Substitutions in a minibinder designed against a GIY-YIG domain-containing protein

The target is a GIY-YIG domain-containing protein from Gammaproteobacteria, and the sequence used may be one domain of it. The site spans helices, strands and loops, and mixes many arginines with aromatic and small side chains.

Target sequence: MRLYWDAVESLTCRTAMPLDDPAVKSDWYVYLVRCADGSLYAGVTTDPERRLRQHNGELVGGARYTRARRPVRLVYQERCADRSAACQREAEIKSLSRRQKQSLLKT

Starting binder, 92 residues: GEKEKKLQIKNLKKVIKTLKNDKKKAKAAVKEAKKTLKKIKMMPEMESSWEELEDVFDQVGWVAEDLEDELTDEGIKLLIEILEELIEMLAQ

Computed backbone of the complex, before any changes:
Amino acid sequence: MRLYWDAVESLTCRTAMPLDDPAVKSDWYVYLVRCADGSLYAGVTTDPERRLRQHNGELVGGARYTRARRPVRLVYQERCADRSAACQREAEIKSLSRRQKQSLLKT
Amino acid sequence: GEKEKKLQIKNLKKVIKTLKNDKKKAKAAVKEAKKTLKKIKMMPEMESSWEELEDVFDQVGWVAEDLEDELTDEGIKLLIEILEELIEMLAQ
């Protein structure tokens, strides 16, 4: 899981886990879901559990890609320092090869 | 800000015009759509609207990735439609 640790350190070194100070209402995450056909889908959200429910049709919303490939399950999430960092991380993850994405998911 | 948002809307409209009119430049236009989407997603004012825009952001991103792998007329038409939806939502 070399990519996972390198990526987490790169994104989280700017802020310690006190992103949850009392004045802050939301955190930003990049996440991956595994779809029923085995494919991966990445996105950015403030609430991975809510987003997962949207993808699975339990809540209104979701994406056309995941709607066609339900059920999906959350296989990766990473807290980022802010939305900009999460979007940058999303782009990095989307650019990974299939093998690299699978390595990201291993513990 | 509002000035940067208007610039990116203008860029999206240019992408749409290219996709409609110039298949020879379609792959470059798809790449430009991806760059423009990234800039839009990173704007500070998108934070308060993120939940409203999540679905269209996701659709643009994934259709653009598919089109970079293989251009299809159906995919180009779909990208145009969802870019028009994004512009409409940004301009509200």

All structures and binding outcomes described here are computational predictions rather than measurements. Each mutant makes one substitution in the current lead, initially the starting binder, and is compared with that lead.

Gln59 to Asp, in binder helix 3, gives a large predicted gain and is carried forward. The glutamine hydrogen-bonds to target Arg64, whereas the aspartate forms a salt bridge with that arginine and a hydrogen bond to its backbone. Binder Ile82 also comes to rest against it. The added charge pairing probably contributes to the gain.

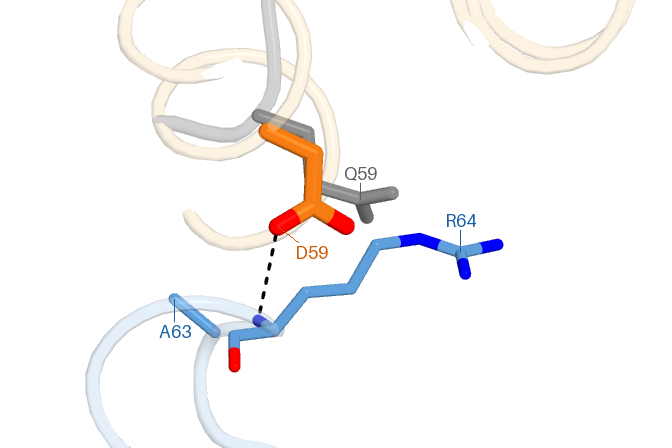
Gln59 to Asp near target Ala63 and Arg64, with the old side chain gray, the new one orange and target residues blue. The close-ups each come from a single predicted structure, whose polar contacts are dashed; some don't hold up in repeat predictions, and the text doesn't count them.

Met42 to Gln, in helix 2, makes a far poorer predicted binder. The methionine lies against target Ser84 and Cys87, and the mutant cannot be placed reliably on the target. Glutamine is similar in length but polar, which suggests that this patch prefers a nonpolar partner.

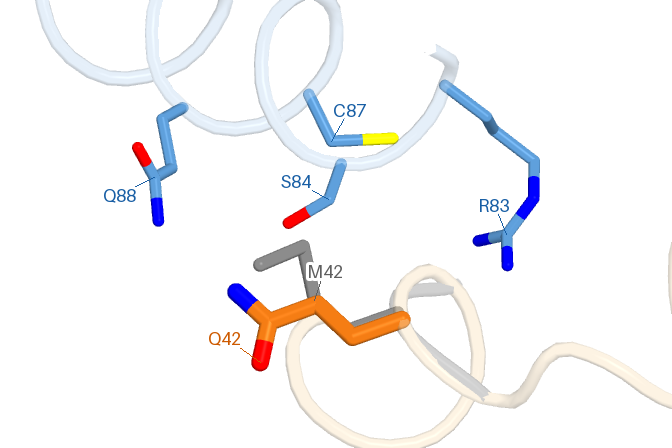
Met42 to Gln, superimposed on the lead's pose, with target Arg83, Ser84, Cys87 and Gln88.

Met43 to Trp, in the loop after helix 2, is a predicted loss. Both residues make a backbone hydrogen bond to target Arg83, and the mutant adds contacts to that arginine from binder Met46 and Glu47. These contacts do not account for the loss.

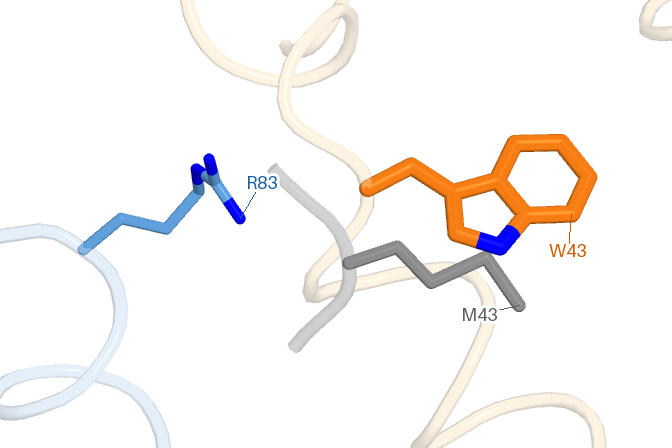
Met43 to Trp beside target Arg83.

Leu78 to Glu, in helix 4, leaves predicted binding about the same, and the current lead keeps leucine. A glancing contact with target Arg64 becomes a salt bridge. That arginine already pairs with binder Asp59, so another acid may add little.

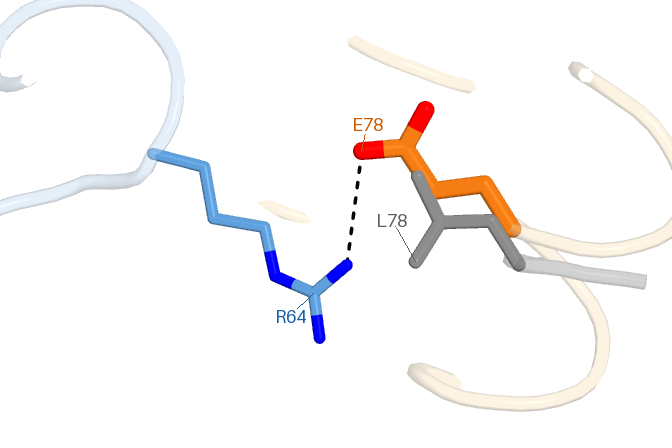
Leu78 to Glu beside target Arg64.

Glu51 to Gln, in helix 3, brings a large predicted loss. The glutamate forms a salt bridge with target Arg50, and no dependable binding mode emerges for the mutant. Because glutamine preserves the shape while removing the charge, the charge is probably what matters.

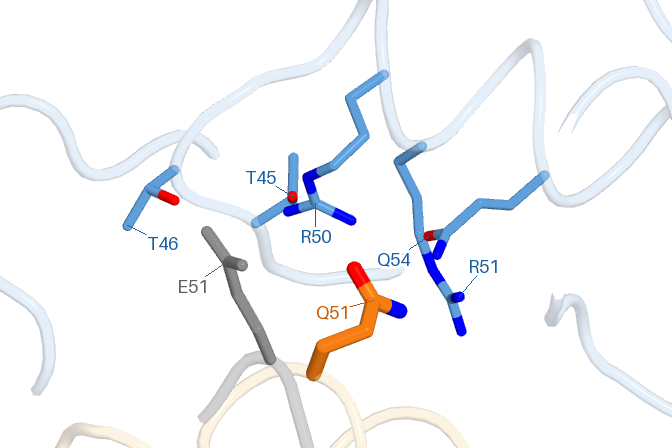
Glu51 to Gln, overlaid on the lead's pose, near target Arg50, Arg51 and Gln54.

With Asp58 to Leu, in helix 3, predicted binding is essentially unchanged, and the substitution is not kept. The aspartate hydrogen-bonds to target Tyr41 and pairs with target Arg51, but sits near the like charge of target Glu90. Leucine retains only a contact with target Ala63, which binder Asp55 and Asp59 now also reach, while the salt bridges of binder Glu51 and Asp59 lapse. Relief of repulsion and the new contacts may offset the lost polar bonds.

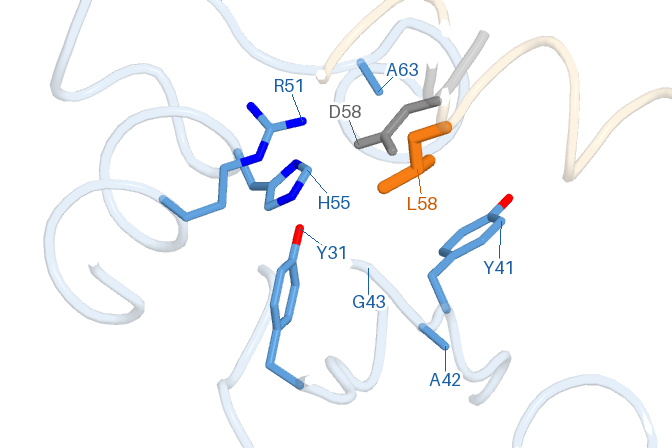
Asp58 to Leu among target Tyr31, Tyr41, Arg51, His55 and Ala63.

Asp59 to Gly yields a far poorer predicted binder. The salt bridge and hydrogen bond to target Arg64 disappear, and glycine only grazes target Tyr41, Ala63 and Tyr65. This supports a role for the acid, although glycine may also destabilize helix 3.

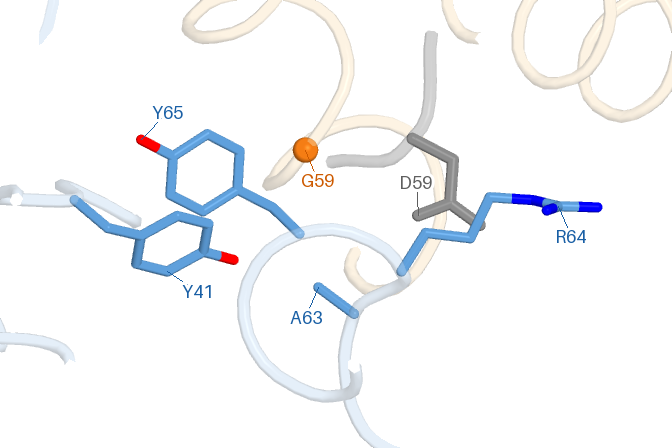
Asp59 to Gly with target Tyr41, Ala63, Arg64 and Tyr65.

Asp58 to Val is a large predicted loss. Valine still touches target Tyr41 and Ala63 but cannot make the aspartate's hydrogen bond or salt bridge. The tolerated leucine lacks those bonds too, so the difference may lie in valine's branching next to the backbone, which suits a helix less well.

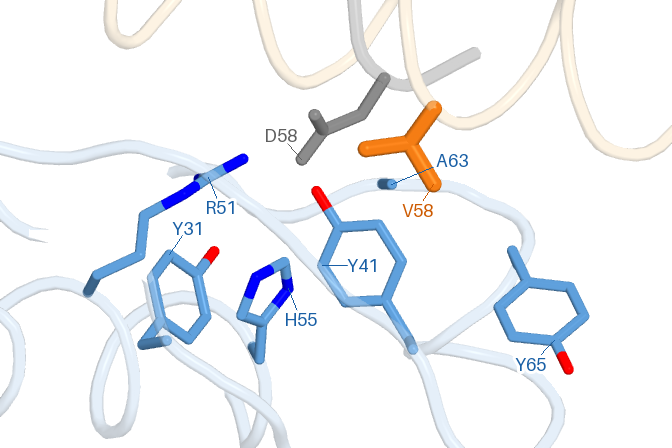
Asp58 to Val near target Tyr41, Arg51, His55 and Ala63.

Pro44 to Arg, at the start of helix 3, produces a much poorer predicted binder. Proline makes only marginal contact with target Arg83, and the mutant has no well-defined position on the target. Repulsion between the arginines is possible, as is the loss of a backbone shape that proline sets.

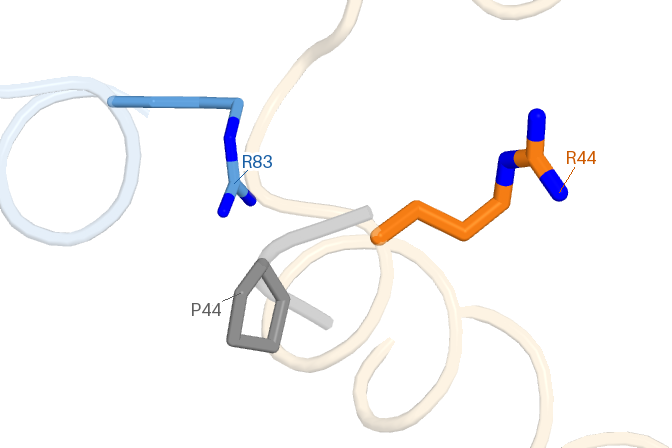
Pro44 to Arg, placed in the lead's pose, beside target Arg83.

Asp58 to Asn results in a large predicted loss. Asparagine stays against target Tyr41 and hydrogen-bonds to the backbone of target Ala42, but gives up the salt bridge to target Arg51. Given the leucine result, charge removal alone is an insufficient explanation, and the altered hydrogen bonding may seat the helix less favorably.

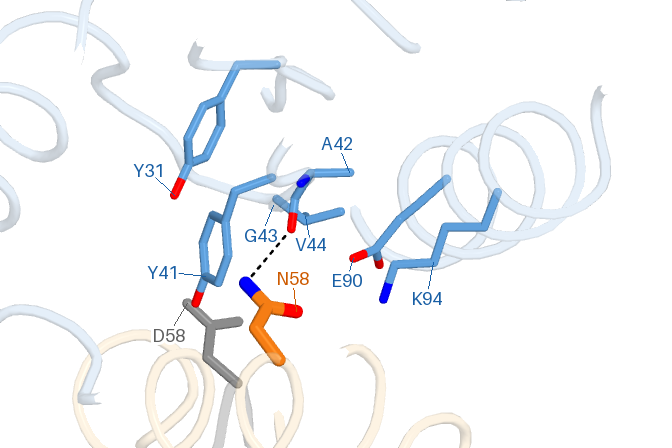
Asp58 to Asn with target Tyr31, Tyr41, Ala42 and Glu90.

Pro44 to Tyr makes a far poorer predicted binder. The lead's proline just brushes target Arg83, yet with tyrosine no reliable complex is predicted. Since a neutral replacement fares like arginine, backbone geometry or limited room is a likelier shared cause than charge.

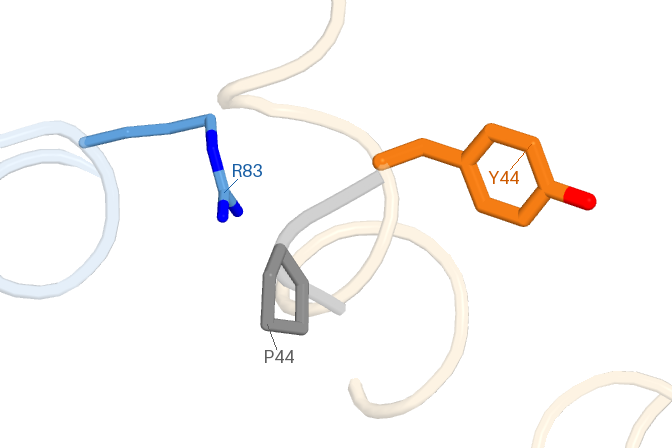
Pro44 to Tyr, superimposed on the lead's pose, beside target Arg83.

Ile82 to Phe, in helix 4, is a predicted gain and joins Asp59 in the current lead. Isoleucine contacts target Arg64 alone, while the larger ring reaches target Tyr65 as well, plausibly covering this helix more fully. Distant contacts shift too: binder Glu47 gains a salt bridge to target Arg83 and loses its hydrogen bond to target Trp28.

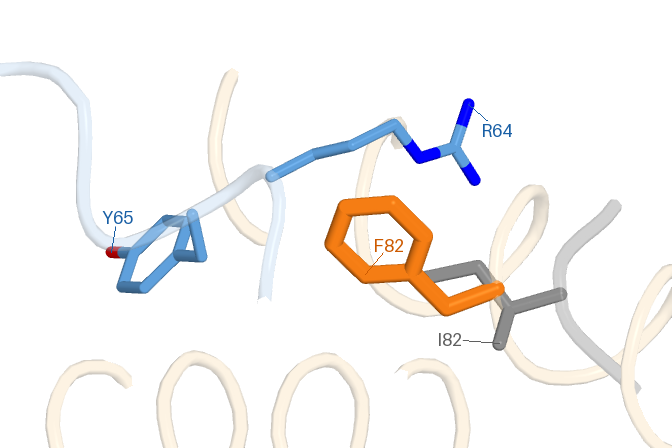
Ile82 to Phe with target Arg64 and Tyr65.

Phe82 to Glu causes a large predicted loss. Glutamate forms a salt bridge with target Arg64 but gives up the ring's packing against that residue and target Tyr65. Broad nonpolar contact appears to be worth more here than charge pairing, even next to an arginine.

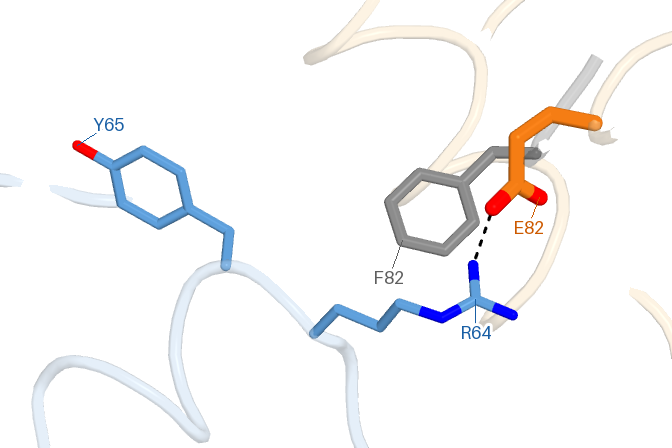
Phe82 to Glu with target Arg64 and Tyr65.

Asp58 to Arg gives a much poorer predicted binder. In the current lead the aspartate bonds to target Tyr41 and Arg51 and touches target His55, whereas the mutant's placement is uncertain. Although target Glu90 offers an opposite charge, a long cation probably crowds the site or repels target Arg51.

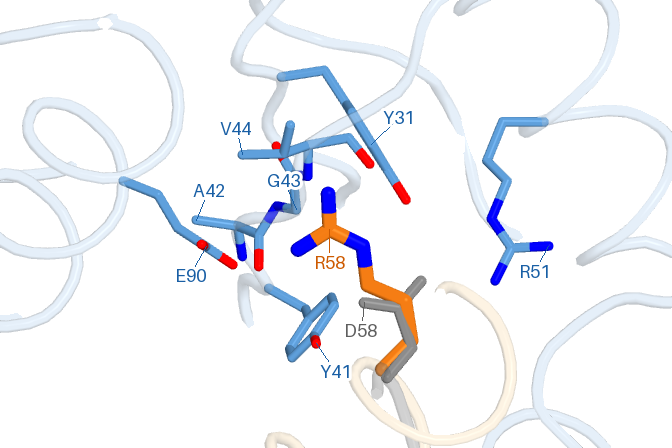
Asp58 to Arg, overlaid on the lead's pose, near target Tyr41, Arg51 and Glu90.

Lys38 to Phe, in helix 2, makes a better predicted binder, which becomes the current lead. Lysine touches only target Ala91, while phenylalanine spreads across target Cys87, Gln88 and Ala91, a helical surface that seems to suit a flat hydrophobic group. Elsewhere, binder Glu51 gains a salt bridge to target Arg50, and binder Asp58 loses contact with target Tyr41 and His55.

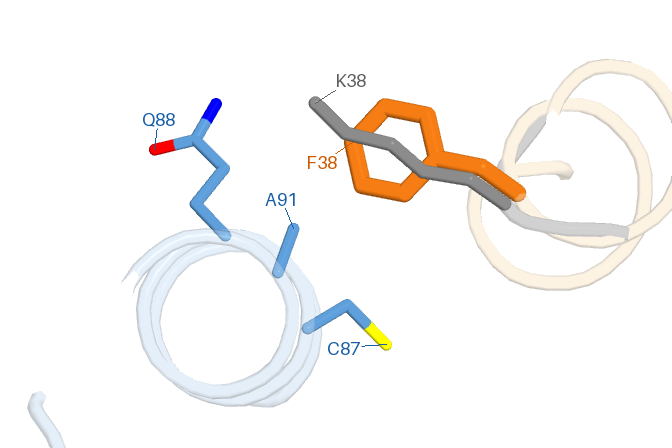
Lys38 to Phe with target Cys87, Gln88 and Ala91.

Asp66 to Arg, in helix 3, leads to a predicted loss. The aspartate hydrogen-bonds to target Tyr41 and Tyr65 and forms a salt bridge with target Arg69. Arginine keeps only the bond to Tyr65 and brings positive charge close to Arg69, so an attraction likely becomes a repulsion.

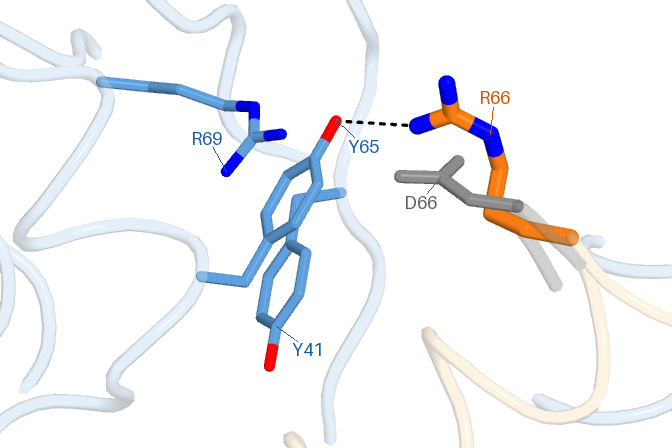
Asp66 to Arg near target Tyr41, Tyr65 and Arg69.

The Phe38 to Met mutant is a poorer predicted binder. Methionine maintains contact with target Cys87 and Ala91 but misses target Gln88. Hydrophobicity alone thus seems insufficient to match the ring, whose breadth or rigidity may count.

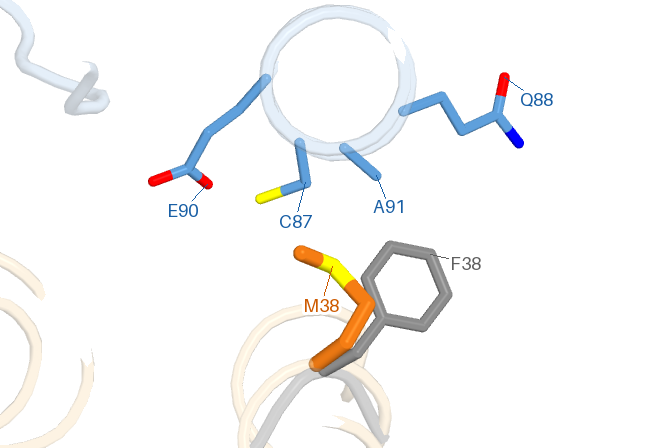
Phe38 to Met with target Cys87, Gln88, Glu90 and Ala91.

Val63 to Ser, in helix 3, registers a predicted loss. Valine sits against the ring of target Tyr65, which the smaller, polar serine scarcely reaches. Reduced nonpolar contact with this tyrosine is the probable cause.

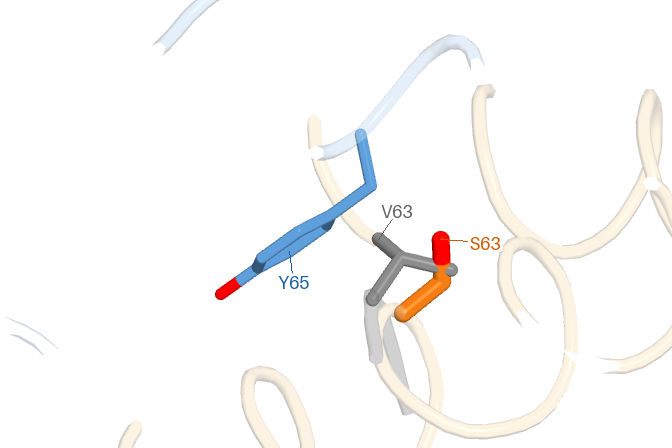
Val63 to Ser beside target Tyr65.

Phe82 to Ala gives a poorer predicted binder. The ring's contacts with target Arg64 and Tyr65 vanish, and alanine makes no persistent contact of its own. Together with the isoleucine and glutamate results, this suggests that the position benefits from a large nonpolar side chain.

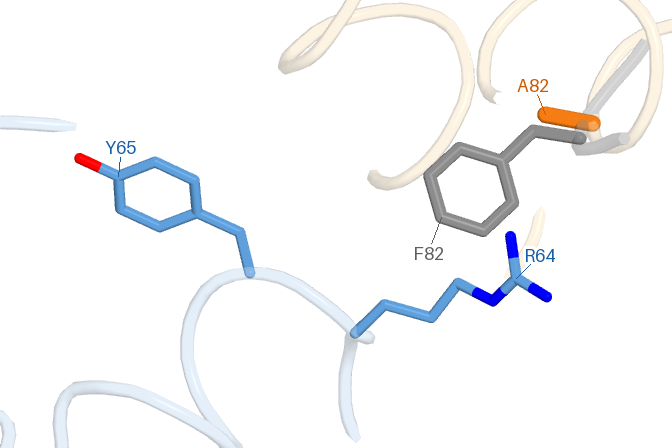
Phe82 to Ala with target Arg64 and Tyr65.

The best design of the series carries Gln59 to Asp, Ile82 to Phe and Lys38 to Phe. It is a far better predicted binder than the starting design, and its interface is modelled with confidence.

Final binder: GEKEKKLQIKNLKKVIKTLKNDKKKAKAAVKEAKKTLFKIKMMPEMESSWEELEDVFDDVGWVAEDLEDELTDEGIKLLIEFLEELIEMLAQ

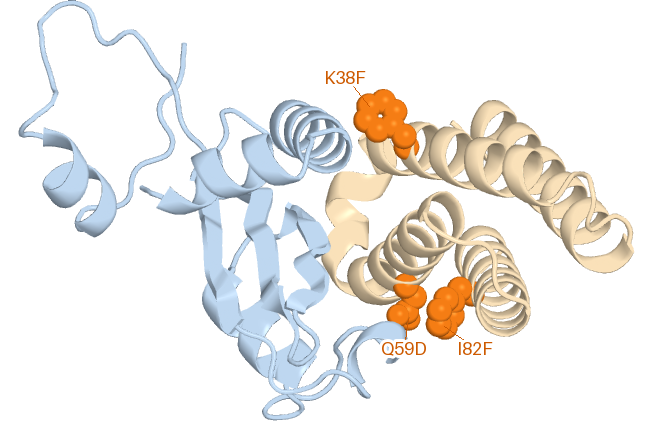
The final complex, with the target pale blue, the binder pale orange and side chains that differ from the start as orange spheres.

Against this target, the predictions favor an acidic helix 3 facing the arginines. Binder Glu51 pairs with target Arg50, binder Asp66 pairs with target Arg69, and binder Asp59 lies against target Arg64, held in the final model by hydrogen bonds to the target backbone rather than a salt bridge. Binder Glu54, Asp55, Glu65 and Glu81 add salt bridges, binder Lys41 pairs with target Glu90, and binder Trp50 and Trp62 pack broadly, though none of these is tested by substitution.

Around that helix, the predictions favor nonpolar cover: phenylalanine at binder position 38 and methionine at 42 for the target helix bearing Ser84 to Ala91, and phenylalanine at 82 with valine at 63 for target Tyr65. They also favor retaining binder Met43 and Pro44, and aspartate or leucine at 58. They disfavor arginine at 58 or 66, valine or asparagine at 58, removing the acid at 51 or 59, and small or polar replacements at the packing positions. An extra salt bridge to target Arg64 brings no predicted gain from position 78, and comes with a large predicted loss when it displaces the ring at 82.